The binder covered a largely helical face of a Tsi6 domain-containing protein from Gammaproteobacteria. One helix near the target's amino terminus presented small and aliphatic side chains beside a glutamate. A second ran from a cluster of glutamates, through a hydrophobic stretch, to an arginine and a histidine. The binder was an antibody Fv with a heavy chain (HC) and a light chain (LC), each numbered sequentially as shown.

Target sequence: MDAKIAVELVCASLLGEHSIPVKIRTRDRVTEEEVNELFLAIDFLIRHYREQDAVPKNLALAFVDIYAGFSVAEGFYSEDEIKRYEAIGITLQEKAYDLFEGV

Starting binder: VH: QVQLVQSGAEVKKPGASVKVSCKASGYDFTLAAYNWMRQAPGQGLEWMGWILPKVSKTKYADKFQGRVTFTLDTSISTAYMELSRLRSDDTAVYYCARHNIMEMYLTYWGQGTLVTVSS VL: DVVMTQSPLSLPVTLGQPASISCRSSQSLVDSDGNNQLHWYLQKPGQSPQLLIYKGSNRYSGVPDRFSGSGSGTDFTLKISRVEAEDVGVYYCMQSLNFHLTFGQGTKLEIK

The two are predicted to dock like this:
Amino acid sequence: MDAKIAVELVCASLLGEHSIPVKIRTRDRVTEEEVNELFLAIDFLIRHYREQDAVPKNLALAFVDIYAGFSVAEGFYSEDEIKRYEAIGITLQEKAYDLFEGV
Amino acid sequence: QVQLVQSGAEVKKPGASVKVSCKASGYDFTLAAYNWMRQAPGQGLEWMGWILPKVSKTKYADKFQGRVTFTLDTSISTAYMELSRLRSDDTAVYYCARHNIMEMYLTYWGQGTLVTVSS
Amino acid sequence: DVVMTQSPLSLPVTLGQPASISCRSSQSLVDSDGNNQLHWYLQKPGQSPQLLIYKGSNRYSGVPDRFSGSGSGTDFTLKISRVEAEDVGVYYCMQSLNFHLTFGQGTKLEIK
Repeated sequence: MDAKIAVELVCASLLGEHSIPVKIRTRDRVTEEEVNELFLAIDFLIRHYREQDAVPKNLALAFVDIYAGFSVAEGFYSEDEIKRYEAIGITLQEKAYDLFEGV
Repeated sequence: QVQLVQSGAEVKKPGASVKVSCKASGYDFTLAAYNWMRQAPGQGLEWMGWILPKVSKTKYADKFQGRVTFTLDTSISTAYMELSRLRSDDTAVYYCARHNIMEMYLTYWGQGTLVTVSS
Repeated sequence: DVVMTQSPLSLPVTLGQPASISCRSSQSLVDSDGNNQLHWYLQKPGQSPQLLIYKGSNRYSGVPDRFSGSGSGTDFTLKISRVEAEDVGVYYCMQSLNFHLTFGQGTKLEIK
């Protein structure tokens, strides 16, 4: 796996018009495969940057609005789907902590 | 149920170009890498490179750099390989194959496209 | 560049007997996660290649359990415990380290 490609995958998944947060707001399908590929890329980057004091700014930017991006008002989706998106957001915040934690 | 269907066989003259299509179905087109290989008659498999729709990136094997171009049409879930300045030793069966971006093994293969380059 | 070397290049086998194919790389194929980025494919006559084994030893879905992969680092082996007529074809190892793919030369398996 190439770290530059993994950063770009995380950014494409979390930022911009085709990102997961946008899909949630537009009622577009968010598949388990897309979420899984995102988590695998972040887990790779956690290991890649573990011995480093810095990360690319675009990678850091991708995690700034996770809470807002994955929180959904009641009535917009079923209760189970709301819980699913909130759980994804919680997992992303936990991974962000691991990614940005110092050496 | 994932399928890759390639365009039909082609006969080309030296110096021409060929464009082979690879239509994907049964999976999200953008969640994968699409690789191109070729196989000359009686020979082994040769990797030509990949395209990653999700991040809009390409990589070409050094041997093909400058002669090959990979493109996409996301609206019809189709990847393309174009090889220019064809020579007789470009006669081969050309394959597309795909894998999930994080899993680097070619899971699904197209049926192959025979390209014959002859005078 | 990673060089992939298969042996033997031609493998005549009696039906029902075991077969073994070796693949050696010029450098370790272990990635930063500890996974061997080495995979095995079978190309039956007139067909596209099909995945048999991924990441050194994992059998792909639908592949008979008579196929097994072993090895680590630079030395890998594909074994068929009991060769059947449908196993005829060319076997390829492929390395996928660093988003660069390299195939071995192929091993042609034939029934004697």

Every structure and binding effect described here was computed rather than measured. Each round made one edit to the template, meaning the best design up to that point.

## Round 1: HC Leu52

Modeling suggested that, with glutamate in place of HC Leu52, the binder lost affinity for the target. The leucine, in CDR-H2, had rested against target Ile5. The variant could not be placed reliably, so its contacts were unknown, but a charged carboxylate was probably a poor partner for an aliphatic side chain. The template kept leucine.

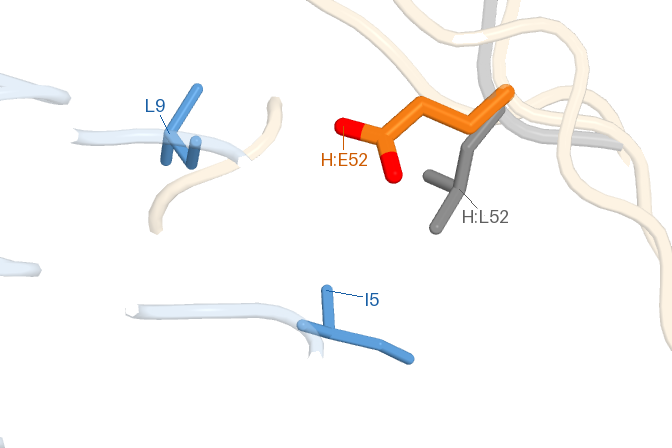
Glutamate (orange) in place of HC Leu52 (gray), laid onto the earlier design's pose, with target Ile5 and Leu9 (blue). Here and below, any dashes link polar atoms that lie close in one sampled model; only those that persist from model to model count as bonds in the text.

## Round 2: HC Leu31

With lysine in place of HC Leu31, binding was predicted to be compromised. This CDR-H1 leucine had lain against target Glu33 and Glu34. Acidic neighbors might seem to invite a lysine, yet no dependable pose emerged. The site may have suited a compact nonpolar group against the glutamates' carbon stems better than a long, charged one. The edit was dropped.

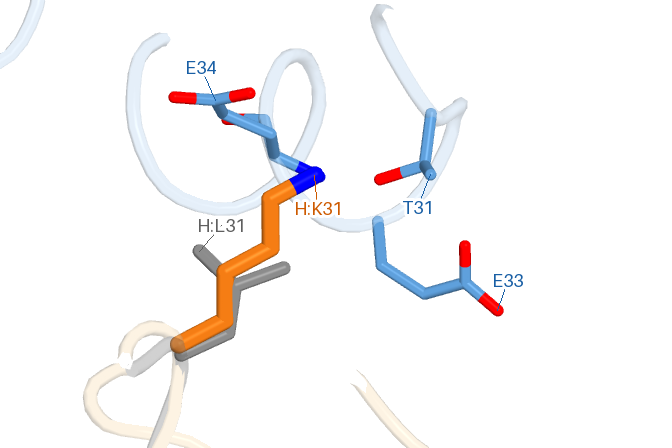
Lysine in place of HC Leu31, laid onto the earlier design's pose, with target Thr31, Glu33 and Glu34.

## Round 3: LC Ser32

The computed effect of glutamate in place of LC Ser32 was favorable for binding. The serine, in CDR-L1, had only grazed target Phe44. Glutamate packed against both Phe44 and His48 and formed a hydrogen bond to the histidine. Its greater length apparently brought an acceptor within reach of the imidazole ring. The edit entered the template.

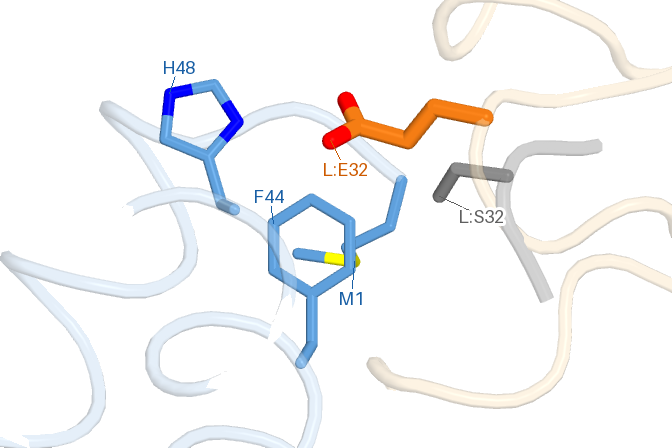
Glutamate in place of LC Ser32, with target Met1, Phe44 and His48.

## Round 4: LC Asp33

Leucine in place of LC Asp33 was expected to weaken the complex. Aspartate had touched target Arg47 and formed a salt bridge with it. Leucine still touched Arg47 and also reached target Phe44, but it could not pair with a charge. The added nonpolar contact seemingly did not repay the lost bridge, and aspartate stayed.

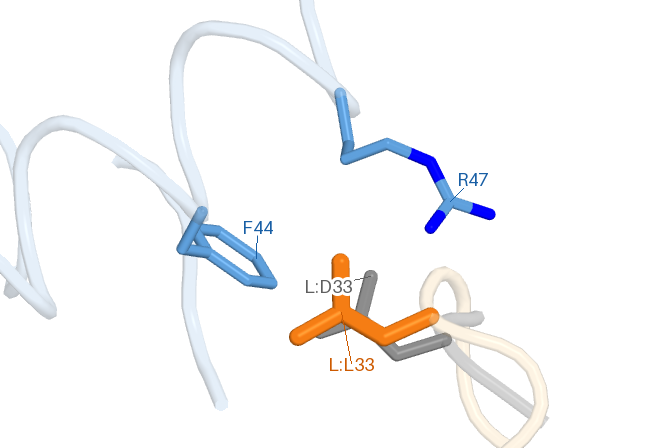
Leucine in place of LC Asp33, with target Phe44 and Arg47.

## Round 5: HC Lys54

Modeling suggested that, with leucine in place of HC Lys54, the binder roughly retained its affinity. Lysine had contacted target Leu9 and Ala12 and bridged to Glu34, while lying near the like charge of target Lys23. Leucine lay against target Glu8 and Leu9.

Elsewhere, HC Asn100 gained packing and a hydrogen bond with target Glu33, and HC Glu103 approached the like charge of target Glu37. HC Leu31 lost contact with target Glu33 and Glu34, and HC Lys57 lost its salt bridge to target Glu8. These gains and losses may have canceled. The template was unchanged.

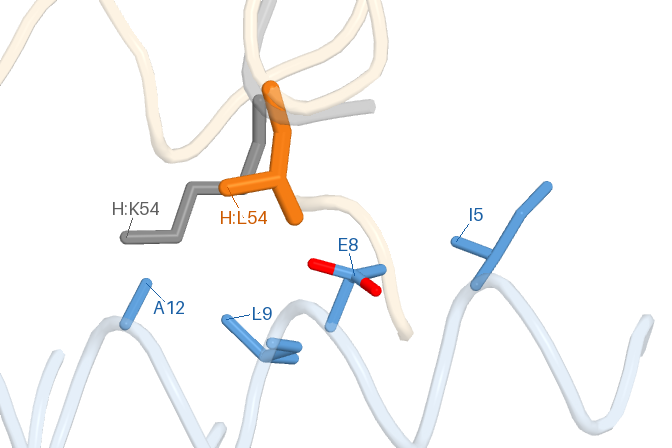
Leucine in place of HC Lys54, with the old binder laid onto the new pose beside target Ile5, Glu8, Leu9 and Ala12.

## Round 6: HC Ile101

With lysine in place of HC Ile101, binding was predicted to be severely compromised. This CDR-H3 isoleucine had packed against target Leu9 while its backbone hydrogen-bonded to target Glu37. The variant had no trustworthy placement. Pressing a charge against leucine would carry a desolvation cost and might also have unseated the backbone bond. Isoleucine was retained.

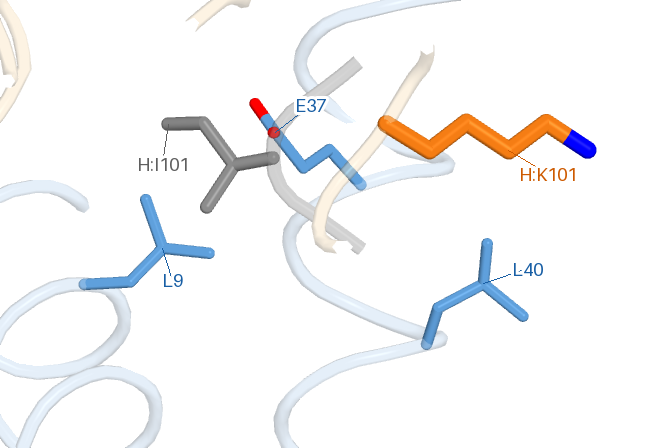
Lysine in place of HC Ile101, with target Leu9, Glu37 and Leu40.

## Round 7: HC Tyr27

The computed effect of valine in place of HC Tyr27 was about neutral for binding. Both side chains made only glancing contact with target Glu33, so removing the aromatic ring probably took little from the interface. The template kept tyrosine.

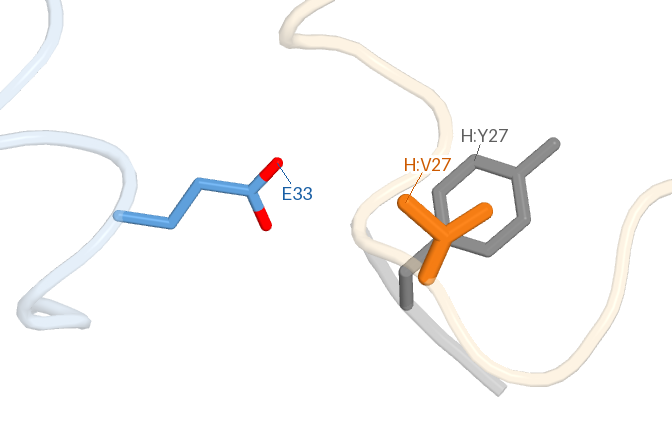
Valine in place of HC Tyr27, with target Glu33.

## Round 8: HC Asn100

Proline in place of HC Asn100 was expected to strengthen the complex. Asparagine had packed against target Glu37, whereas proline scarcely met it, so the contacts did not explain the gain. Proline restricts backbone rotation and may have steadied CDR-H3, where the backbones of HC Ile101 and HC Met102 bonded to that same glutamate. The edit was carried forward.

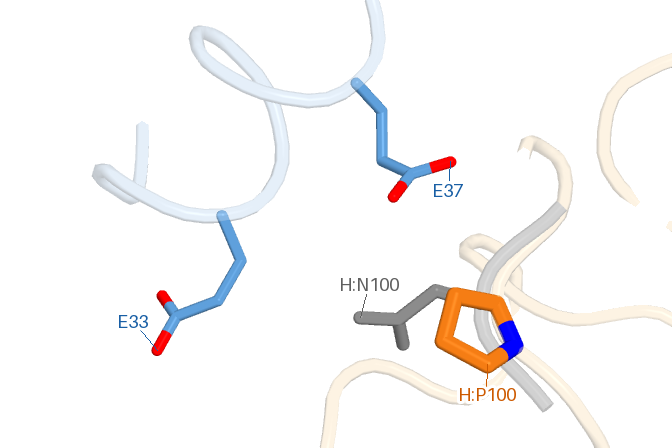
Proline in place of HC Asn100, with target Glu33 and Glu37.

## Round 9: LC Glu32

Modeling suggested that, with lysine in place of LC Glu32, the binder lost a great deal of affinity. Lysine still hydrogen-bonded to target His48, but the packing against His48 and Phe44 was gone. A hydrogen bond alone was apparently insufficient, and a positive charge may have been unwelcome on the stretch of helix bearing target Arg47. Glutamate remained.

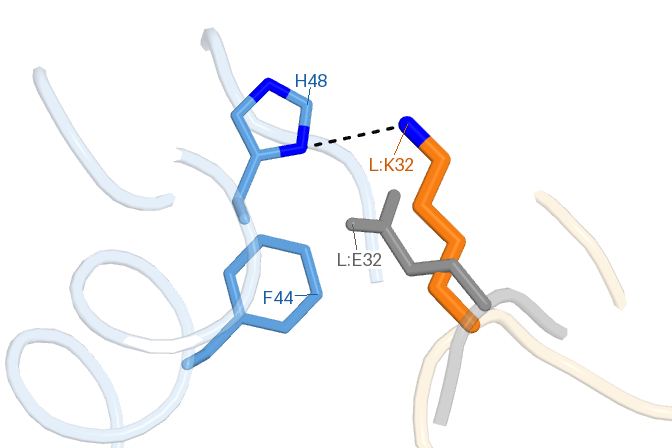
Lysine in place of LC Glu32, with target Phe44 and His48.

## Round 10: HC Leu31

With valine in place of HC Leu31, binding was predicted to improve. Leucine had contacted target Glu33 and Glu34, while valine sat against Glu34 and Glu37. In addition, HC Asp28 gained packing and a hydrogen bond with target Thr31, and HC Met102 reached target Phe44. The shorter nonpolar side chain plausibly let the surrounding loops settle closer, which a long lysine would not have allowed. Valine joined the template.

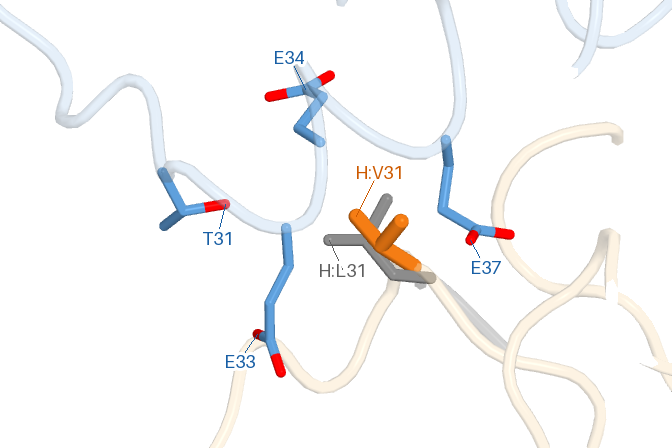
Valine in place of HC Leu31, with target Thr31, Glu33, Glu34 and Glu37.

## Round 11: LC Asp33

The computed effect of glutamate in place of LC Asp33 was essentially neutral. In this template, aspartate touched target Phe44 and bridged to Arg47. Glutamate preserved both interactions and added packing against the arginine. Taken with the leucine variant, this implied that negative charge mattered more here than length. Aspartate was kept.

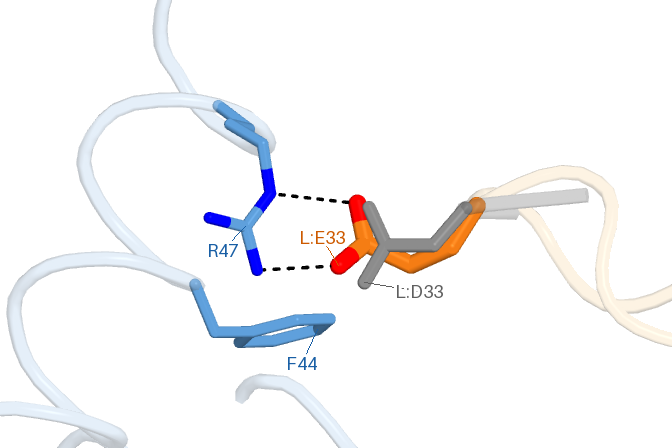
Glutamate in place of LC Asp33, with target Phe44 and Arg47.

## Round 12: HC Val55

Isoleucine in place of HC Val55 was expected to leave the strength of the complex about the same. Valine, in CDR-H2, had nestled against target Glu8 and Leu9. Isoleucine held those contacts and extended to Ile5. The site seemed to accommodate one more carbon on a similarly branched side chain without rewarding it, and the edit was not adopted.

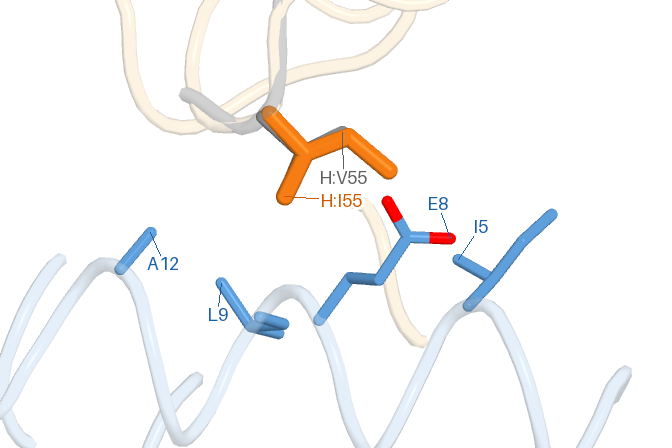
Isoleucine in place of HC Val55, with target Ile5, Glu8, Leu9 and Ala12.

## Round 13: HC Val55

Modeling suggested that, with tyrosine in place of HC Val55, affinity fell sharply. Tyrosine kept the contacts with target Glu8 and Leu9 and added Ala12. Farther away, HC Arg98 gained a salt bridge to target Glu33, but HC Met102 parted from target Phe44. The bulky ring may have shifted the binder out of its closer fit, at a cost the new contacts could not offset. Valine stayed.

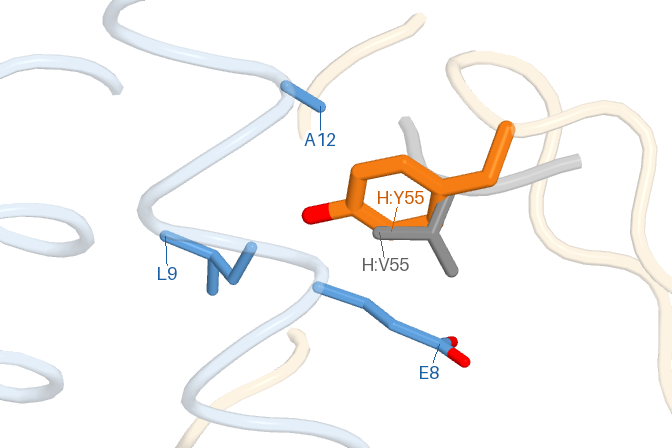
Tyrosine in place of HC Val55, with target Glu8, Leu9 and Ala12.

## Round 14: HC Val55

With alanine in place of HC Val55, binding was predicted to suffer. Alanine lost valine's contact with target Leu9 and only brushed Glu8. A methyl group was probably too small to fill the space, so the variants together pointed to a medium-sized aliphatic side chain. The template again kept valine.

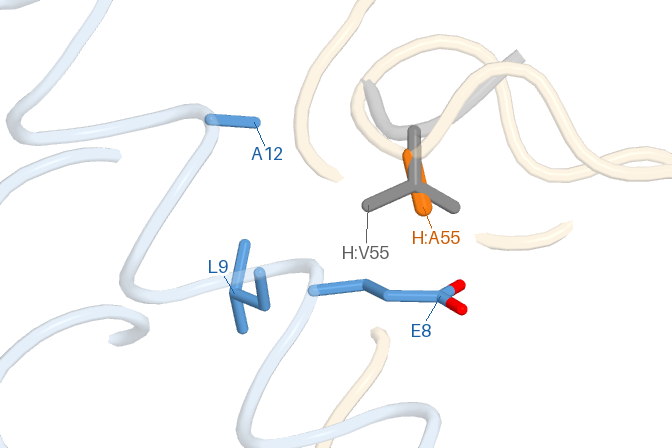
Alanine in place of HC Val55, with target Glu8, Leu9 and Ala12.

## Round 15: HC Lys54

The computed effect of leucine in place of HC Lys54, made on the updated template, was roughly neutral. Lysine now packed against target Leu9, Ala12 and Ser13, hydrogen-bonded to the His18 backbone and bridged to Glu34, though it remained near target Lys23. Leucine merely skimmed Leu9, Ala12, Ser13 and Glu34, and HC Met102 lost its contact with Leu9.

So much lost contact made the outcome hard to explain. Charge repulsion and the cost of desolvating lysine may have consumed most of what its bonds provided. Lysine was retained.

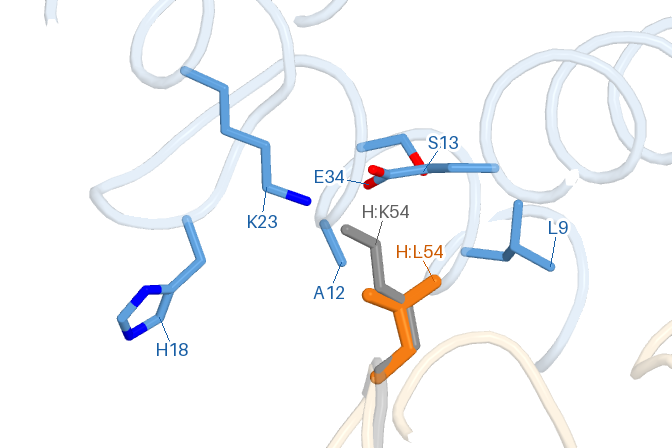
Leucine in place of HC Lys54, with target Leu9, Ala12, Ser13, His18, Lys23 and Glu34.

## Round 16: LC Asp31

Threonine in place of LC Asp31 was expected to weaken the complex greatly. Aspartate had hardly touched target Met1, and threonine made no consistent target contact. However, LC Glu32 lost its packing against target His48, and LC Asp33 lost its salt bridge to target Arg47. LC Asp31 therefore probably acted indirectly, holding CDR-L1 in a shape that presented its neighbors to the target. The edit was discarded.

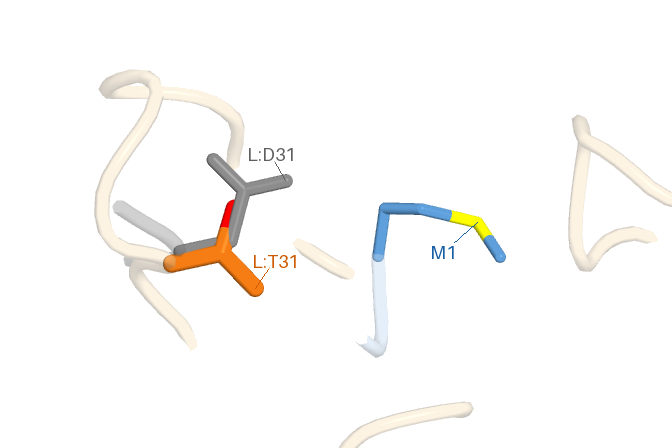
Threonine in place of LC Asp31, with target Met1.

## Round 17: HC Tyr27

Modeling suggested that, with phenylalanine in place of HC Tyr27, the binder kept about the same affinity. Tyrosine rested on target Glu33 in this template. Phenylalanine touched it only lightly, while HC Arg98 gained a salt bridge to it. As with valine, the position appeared tolerant, and the template was left as it was.

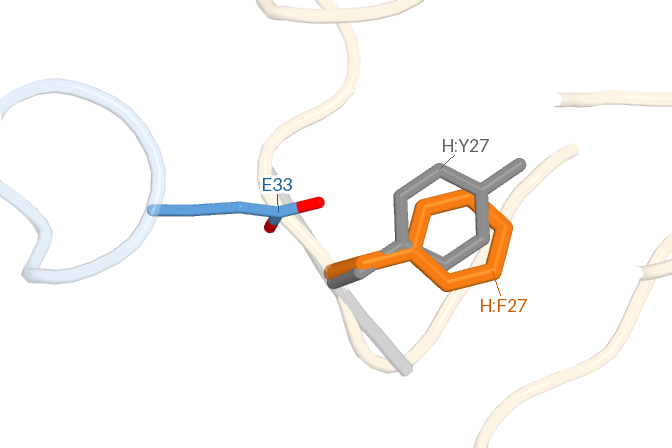
Phenylalanine in place of HC Tyr27, with target Glu33.

## Round 18: LC Glu32

With leucine in place of LC Glu32, binding was predicted to be badly compromised. Leucine still lay against target His48 but gave up the hydrogen bond to it and the contact with Phe44. HC Met104 gained a contact with target Met1. Of the residues tried here, only glutamate combined packing with a hydrogen bond, which likely explained its advantage. It stayed in the template.

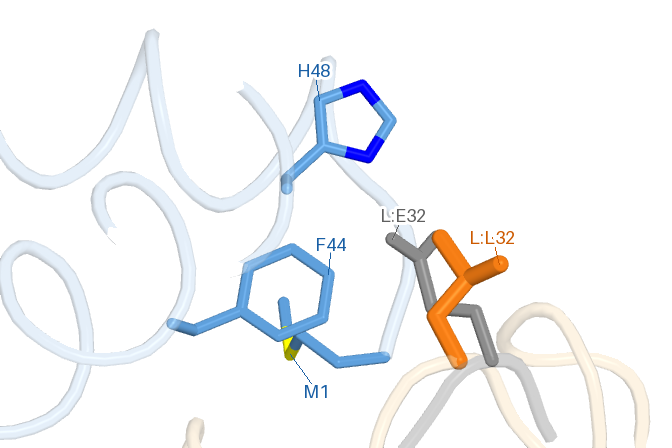
Leucine in place of LC Glu32, with target Met1, Phe44 and His48.

## The resulting design and the target's preferences

The best design overall was the template established in round 10. It carried glutamate in place of LC Ser32, proline in place of HC Asn100 and valine in place of HC Leu31. Its interface was modeled with confidence, and it was predicted to bind far better than the starting binder.

Final binder: VH: QVQLVQSGAEVKKPGASVKVSCKASGYDFTVAAYNWMRQAPGQGLEWMGWILPKVSKTKYADKFQGRVTFTLDTSISTAYMELSRLRSDDTAVYYCARHPIMEMYLTYWGQGTLVTVSS VL: DVVMTQSPLSLPVTLGQPASISCRSSQSLVDEDGNNQLHWYLQKPGQSPQLLIYKGSNRYSGVPDRFSGSGSGTDFTLKISRVEAEDVGVYYCMQSLNFHLTFGQGTKLEIK

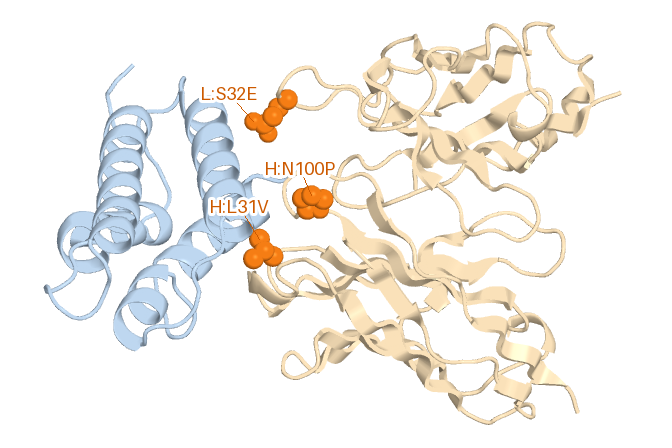
The whole final complex, with the target in pale blue, the binder in pale orange and the side chains that differ from the start as orange spheres.

The predictions favored nonpolar side chains over the target's hydrophobic surface: HC Leu52 on Ile5, HC Ile101 on Leu9, and valine or isoleucine at HC position 55 against Glu8 and Leu9. HC Met102 spanned target Met1, Leu9, Glu37, Leu40, Ala41 and Phe44, LC Phe99 covered target Met1, Asp2 and Ile5, and HC Lys57 bridged to target Glu8, although none of these binder residues was edited. Beside the target's glutamate cluster, the models preferred a compact valine at HC position 31 and proline at HC position 100.

In CDR-L1, the predictions favored acidic residues: glutamate at LC position 32 for target Phe44 and His48, either carboxylate at LC position 33 for target Arg47, and LC Asp31 as their likely support. HC positions 27 and 54 tolerated the replacements tried. The edits to avoid, by these predictions, were those that put charge at the nonpolar HC positions 31, 52 and 101, made HC position 55 much larger or smaller, or removed a carboxylate from LC positions 31 to 33.